A tryptophan sits at one edge of this site on a Bacillus group-specific protein, a mostly helical surface mixing hydrophobic and charged side chains. The binder is an 89-residue helical miniprotein. All structures here are models, and the effects on binding are estimates that no experiment has tested.

Target sequence: MGSLFDVIADIILFYPRNDMKLKHHIAKLSELEWFRNLHEDPKYTSLIWSNRKFKKFILSSTNMETLIKSEKKQKEFVHLVQDEYKKRR

Starting binder: MTKVEQVLLDFAAFVVGGPPPDPAELLSRFPPERQEAAVDELEGMVEEVLRRANRKAGGGLPPPIAYIFRWLVPRFRRYVRREKAARAA

The two are predicted to dock like this:
């Protein structure tokens, strides 16, 4: 019980981590309802985490700030994700 | 190891490079009436892990690690509440 929590604490502190910036950006975008609705839809979750185009776009701090501030860019991003899903069907 | 502790390990695996945990998959292990309580238990465990990790780091737990580890709890809680609302409708 207590030892499991210590082991997990050691893992999150000391194991090599990748994609921390992506994870942090997605977690921050998830403060916005429109992004939660998109990201938490099973059709789109895997696509957002695995597609190079979306990952590269979200990794950009400038693009992330634009998605936070601009309703037009939010709608464009939603449509891009939905269109990409349709192509992969 | 309990079912809730198994989910906590999947949370930790995500922090260090594993796939994003899927609430539908992981919470399907619990009857629907138990799922909100399971998320409550996860929240307590996440906070206990973070307290231990912070102590091990001398008070210097990197904020992105804490943010990402915590971020998973509200995502799972939203899933449970959406499923509950869908059953009521």
């Amino acid at each position: 019980m207590g030892s499991l929590f210590d082991v997990i604490a050691d893992i999150i502190l000391f194991y090599p981590r990748n994609d921390m910036k992506l994870k942090h950006h997605i977690a921050k975008l998830s403060e916005l309802e429109w992004f939660r609705n998109l990201h938490e839809d099973p059709k789109y979750t895997s696509l957002i985490w695995s597609n190079r185009k979306f990952k590269k776009f979200i990794l950009s701090s400038t693009n992330m700030e634009t998605l936070i501030k601009s309703e037009k860019k939010q709608k464009e991003f939603v449509h891009l994700v939905q269109d990409e899903y349709k192509k992969r069907r | 190891m309990t079912k809730v502790e198994q989910v906590l390990l999947d949370f930790a695996a995500f922090v260090v490079g594993g796939p994003p945990p899927d609430p539908a998959e992981l919470l399907s292990r619990f009857p629907p009436e138990r799922q909100e309580a399971a998320v409550d238990e996860l929240e307590g465990m996440v906070e206990e892990v973070l307290r231990r990790a912070n102590r091990k780091a001398g008070g210097g737990l990197p904020p992105p690690i804490a943010y990402i580890f915590r971020w998973l709890v509200p995502r799972f809680r939203r899933y449970v509440r959406r499923e509950k609302a869908a059953r009521a409708a």

Each variant builds on the current lead, initially the starting binder. Target residues are marked as such; all others belong to the binder.

F14H/A57V changes F14 in helix 1, which rests on target K23 and W49, and A57 in helix 3, which meets target L13. Predicted affinity is down. No reliable pose emerges; a more polar ring at 14 or crowding at 57 could be responsible.

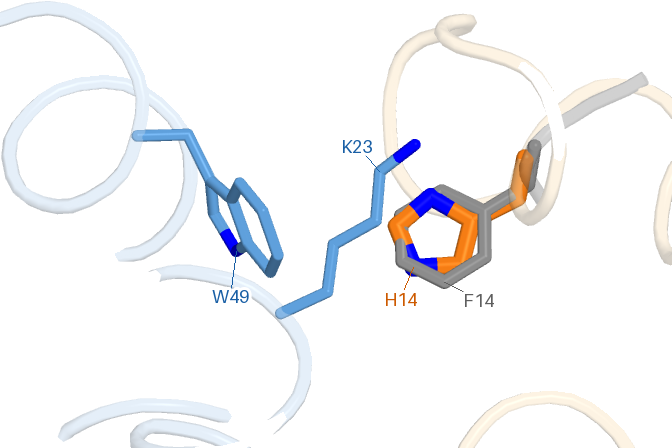
F14H beside target K23 and W49, with the old side chain gray, the new one orange and target residues blue. Here and below, any dashes link polar atoms that lie close in one sampled model; the description keeps to bonds found in a majority of the models.

L8V/V16W/R75H alters helix 1 contacts with target F5 and I8 (L8) and target I11, Y15 and R17 (V16), plus helix 4 contacts with target H39 and E40 (R75). This variant is predicted to underperform the current lead. Its placement is uncertain, and the bulky tryptophan is only one suspect.

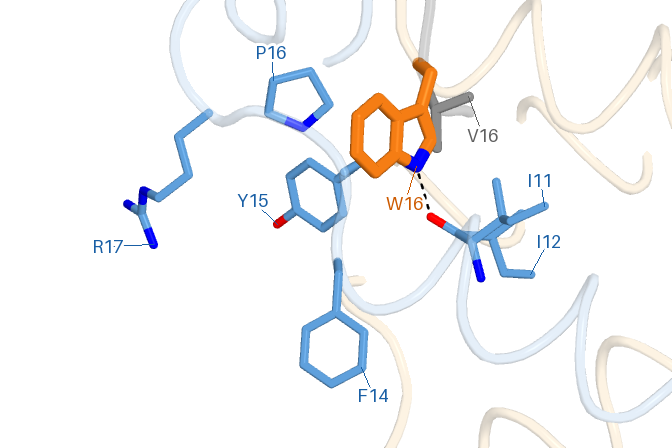
V16W among target I11, I12, Y15 and R17.

W71K replaces a helix 4 ring lying against target I26, A27, S30 and H39. Here, modeled binding gets worse. The binder finds no dependable pose, plausibly because a slender, charged lysine cannot cover the same surface.

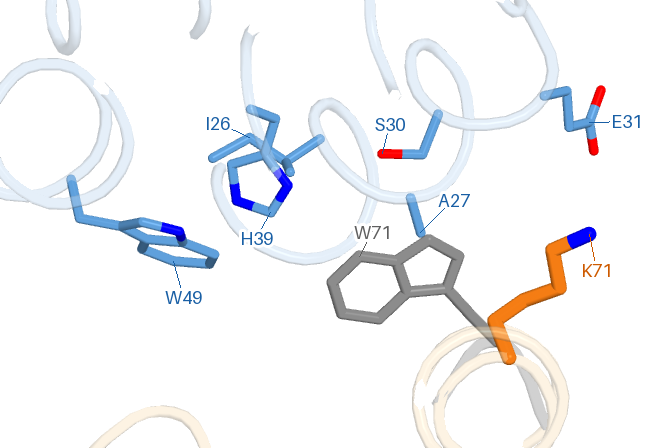
W71K with target I26, A27, S30 and H39.

P20L changes a loop residue touching target W49. The predicted affinity flag is up, and this becomes the current lead. Leucine keeps that contact and may fit the indole better. Elsewhere, P64 reaches target H24 and R75 eases off target H39.

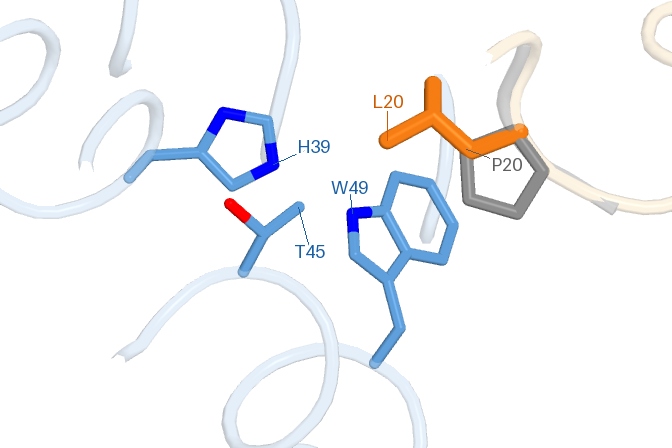
P20L near target H39, T45 and W49.

V49I/R75A/R78M changes V49 in helix 3, seated on target F5, I8 and A9, and two helix 4 arginines: R75 grazes target H39, E40 and T45, while R78 pairs with target E40 near target R36. The binder bearing them falls far behind the current lead in prediction. Without a trustworthy pose, crowding at 49 and a lost salt bridge both remain possible causes.

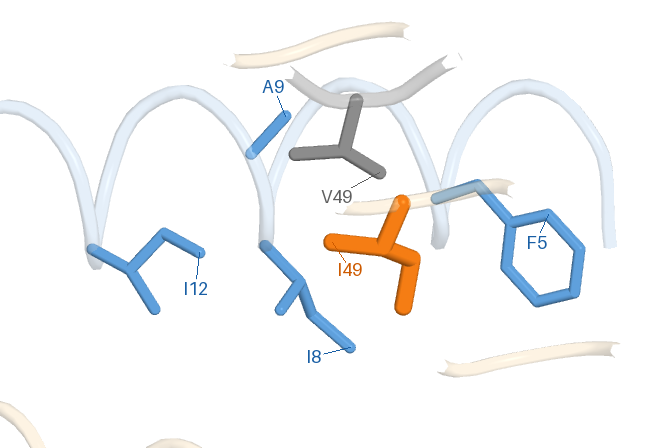
V49I facing target F5, I8, A9 and I12.

F69Y adds a hydroxyl to a helix 4 ring touching target I12. With this substitution, computed binding gets much worse. Tyrosine only brushes target I8, and neighboring contacts shift, suggesting that this hydrophobic spot accommodates the hydroxyl poorly.

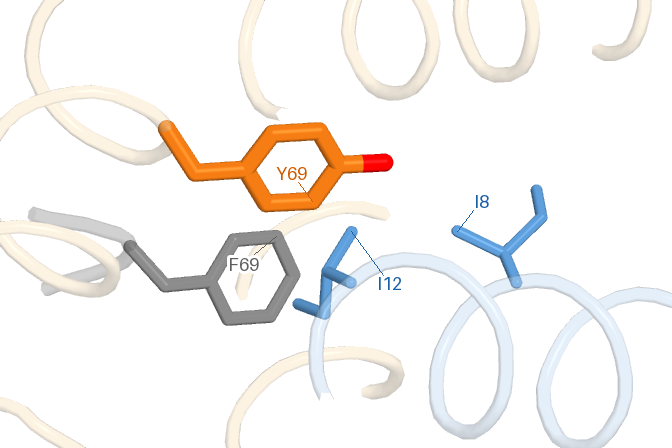
F69Y beside target I8 and I12.

K56Y replaces a helix 3 lysine that lies along target D6 and A9 and forms a salt bridge with target D10. Predicted affinity goes down. Tyrosine hydrogen-bonds to target D6, which apparently does not repay the lost charge pair.

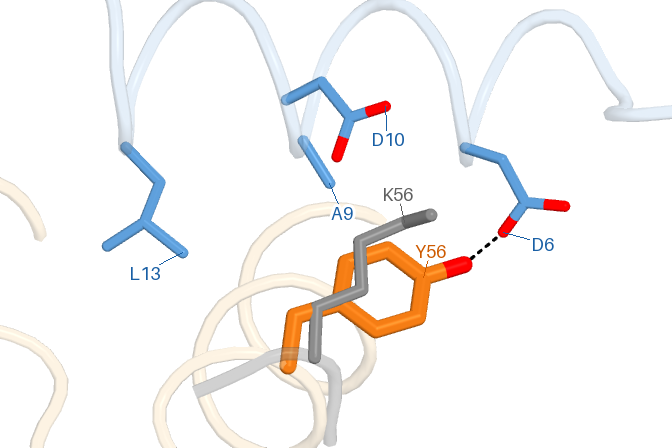
K56Y with target D6, A9, D10 and L13.

F14D/L20Y changes both residues resting on target W49; F14 also contacts target K23. The resulting binder is expected to trail the current lead badly. Y20 still meets the tryptophan, but D14 keeps only its backbone hydrogen bond to target K23. Lost aromatic packing is a likely cause, though neither substitution is isolated.

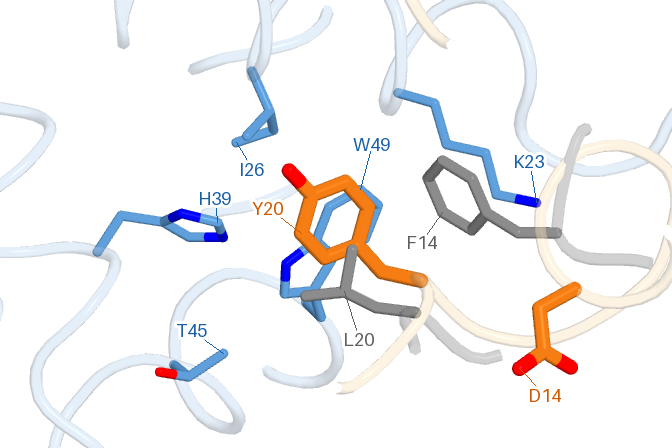
F14D/L20Y around target K23 and W49.

I68L/R75W alters helix 4, where I68 touches target M20, K23 and H24 and R75 skims target H39, E40 and T45. For this pair, modeled binding gets better, and both carry forward. W75 lies against target E40, L68 loses target H24, and A53 and K56 gain target L13. The broad indole may help, but its share is unknown.

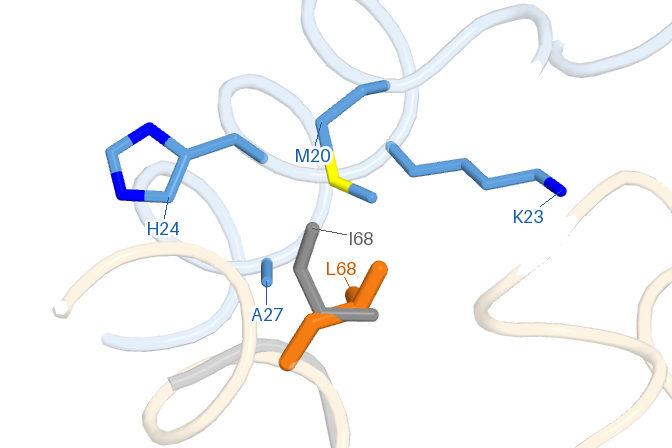
I68L beside target M20, K23 and H24.

R52N shortens a helix 3 residue that leans on target F5 and forms a salt bridge with target D6. Predicted affinity is sharply down. Asparagine touches the aspartate without pairing charges, and A53 loses target A9 and I12, so arginine's reach and charge probably help seat this helix.

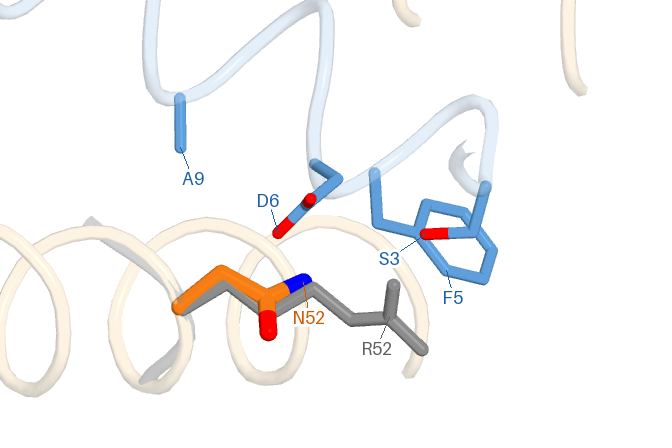
R52N near target F5 and D6, with the old binder laid onto the new pose.

V16A/L20I/Y67H changes V16 (on target I11, Y15 and R17), L20 (on target W49) and helix 4's Y67 (on target H24, A27 and K28, hydrogen-bonded to target A27 and E31). This variant is predicted to perform far below the current lead. I20 retains its partner, but A16 keeps only target Y15 and H67 only target A27. Thinner packing at either position could explain the drop.

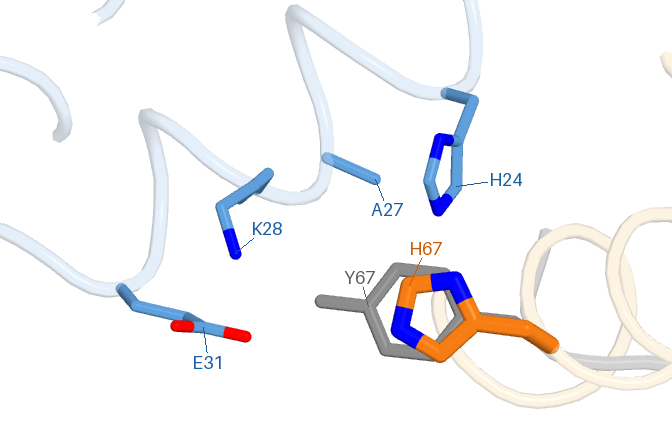
Y67H with target H24, A27, K28 and E31.

P63E/Y67T/L68I, all in helix 4, changes P63, which has no steady partner, the same Y67, and L68, which meets target M20 and K23. When it comes to this trio, predicted binding improves, and it becomes the current lead. E63 hydrogen-bonds to target H24, which T67 and the restored I68 also touch. F69 regains target I12, and W71 hydrogen-bonds to target S30. Converging on the histidine may offset the tyrosine's lost contacts.

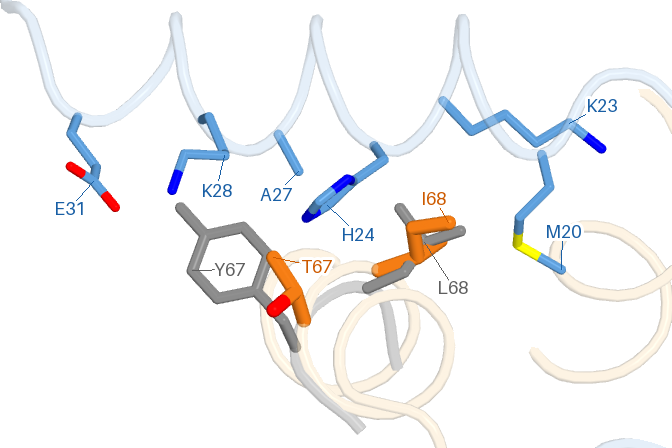
Y67T/L68I near target M20, K23, H24 and A27.

D10Q/M45Q/K84R changes helix 3's M45, on target F5, and two residues without lasting target contacts, in helices 1 and 4. Computed affinity is up, and all three are kept. Q45 still meets target F5, Q10 and R84 remain unengaged, and target R17 trades I65 for V16. These contacts do not explain the gain.

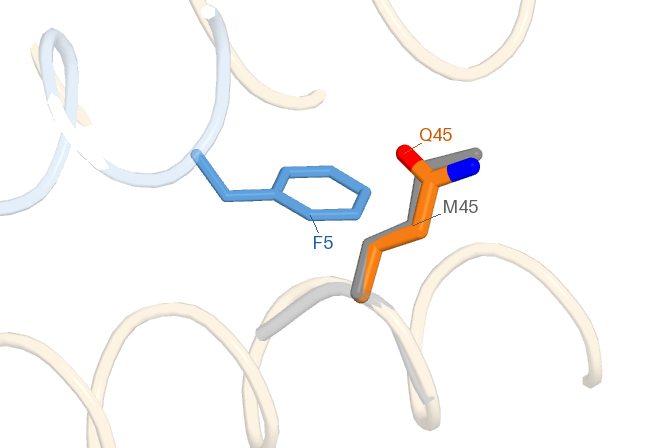
M45Q beside target F5.

P74A/Y79R changes two helix 4 residues lacking stable target partners. The binder bearing them is predicted to underperform the current lead. Neither new residue engages, while V49 loses target A9 and L61 loses target L13, suggesting an indirect effect.

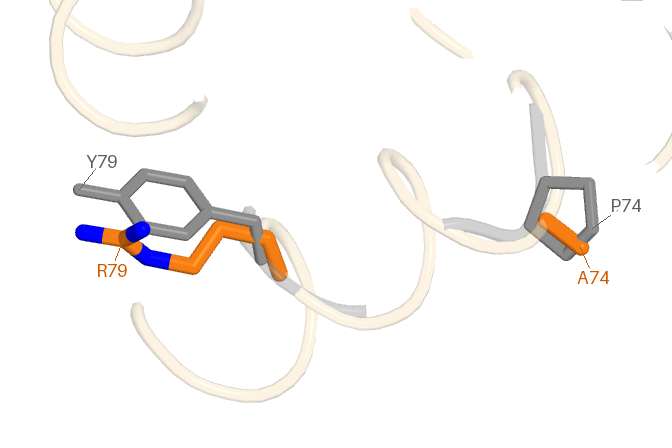
P74A/Y79R, with no target residue close enough to draw.

G60R/F69M/Y79R replaces the ring on target I12, along with an unengaged loop glycine and Y79. In this case, modeled binding weakens. None of the new residues holds a target contact; losing the ring or the glycine's flexibility may matter.

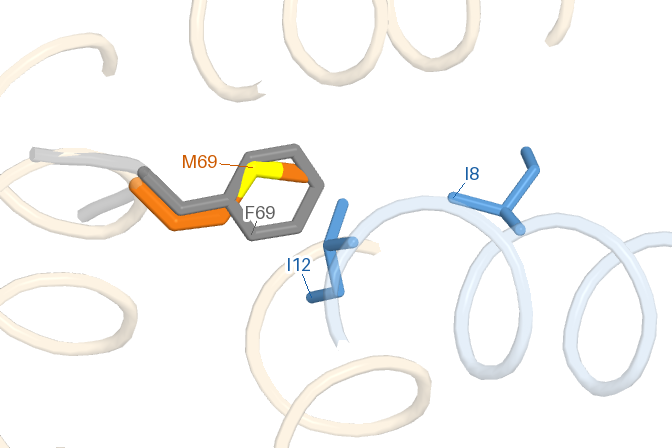
F69M near target I8 and I12.

M1P changes the N-terminal residue, which rests on target L4. The predicted affinity flag is down. Proline scarcely reaches that leucine, although L9 now does, so methionine's length seems useful.

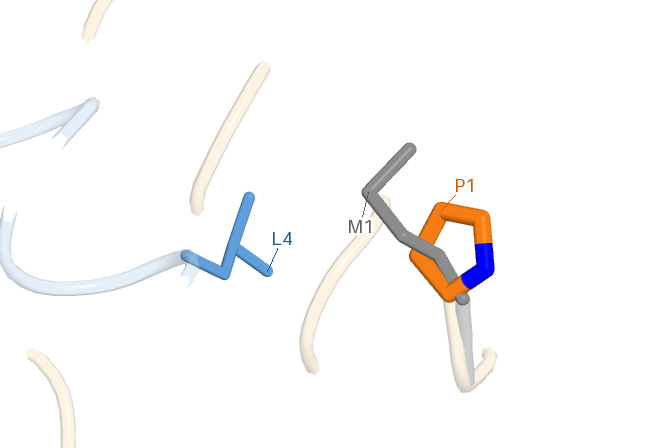
M1P beside target L4.

R55E/F76H/Y79R changes three residues in helices 3 and 4 with no persistent target contacts. This variant is predicted to perform about like the current lead, which stays. R79 grazes target P42 and W75 gains target H39 and T45, perhaps balancing contacts lost at target K23 and L13.

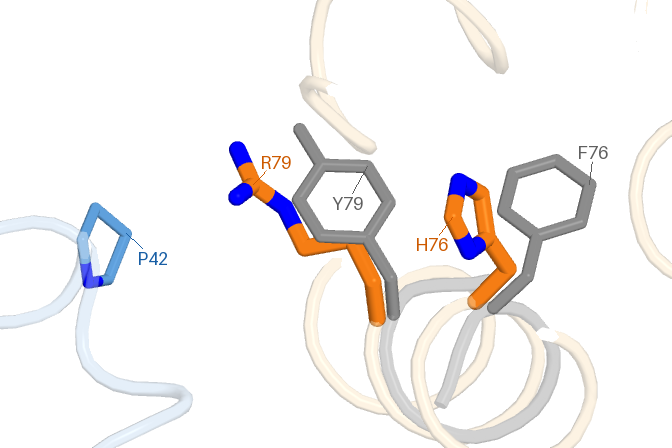
F76H/Y79R with target P42.

The best design overall carries D10Q/P20L/M45Q/P63E/Y67T/R75W/K84R and is predicted to bind far better than the starting binder.

Final sequence: MTKVEQVLLQFAAFVVGGPLPDPAELLSRFPPERQEAAVDELEGQVEEVLRRANRKAGGGLPEPIATIFRWLVPWFRRYVRRERAARAA

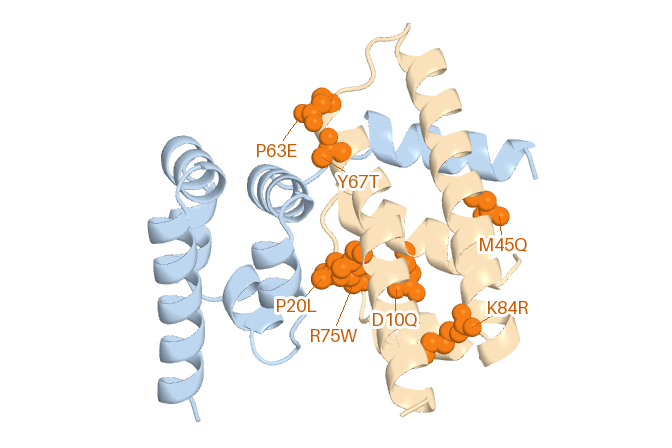
The final complex, with the target pale blue, the binder pale orange and side chains that differ from the start as orange spheres.

The predictions favor a hydrophobic face, including L8, V15, V16, V49 and A53, against the target helix running from L4 to L13. They also favor methionine at 1, phenylalanine at 69, and long positive side chains at 52 and 56 for target D6 and D10. Around target W49, the preferred pair is F14 and L20. Helix 4 does best with a broad aromatic at 71, with E63, T67 and I68 around target H24, and with W75, R78 and R82 at target E40, although the support for those two clusters comes only from combined substitutions and modeled contacts.

The models argue against removing the helix 3 salt bridges, adding a hydroxyl at 69, or placing lysine at 71 or proline at 1. Less certainly, they disfavor polar residues at 14 and size changes at 16.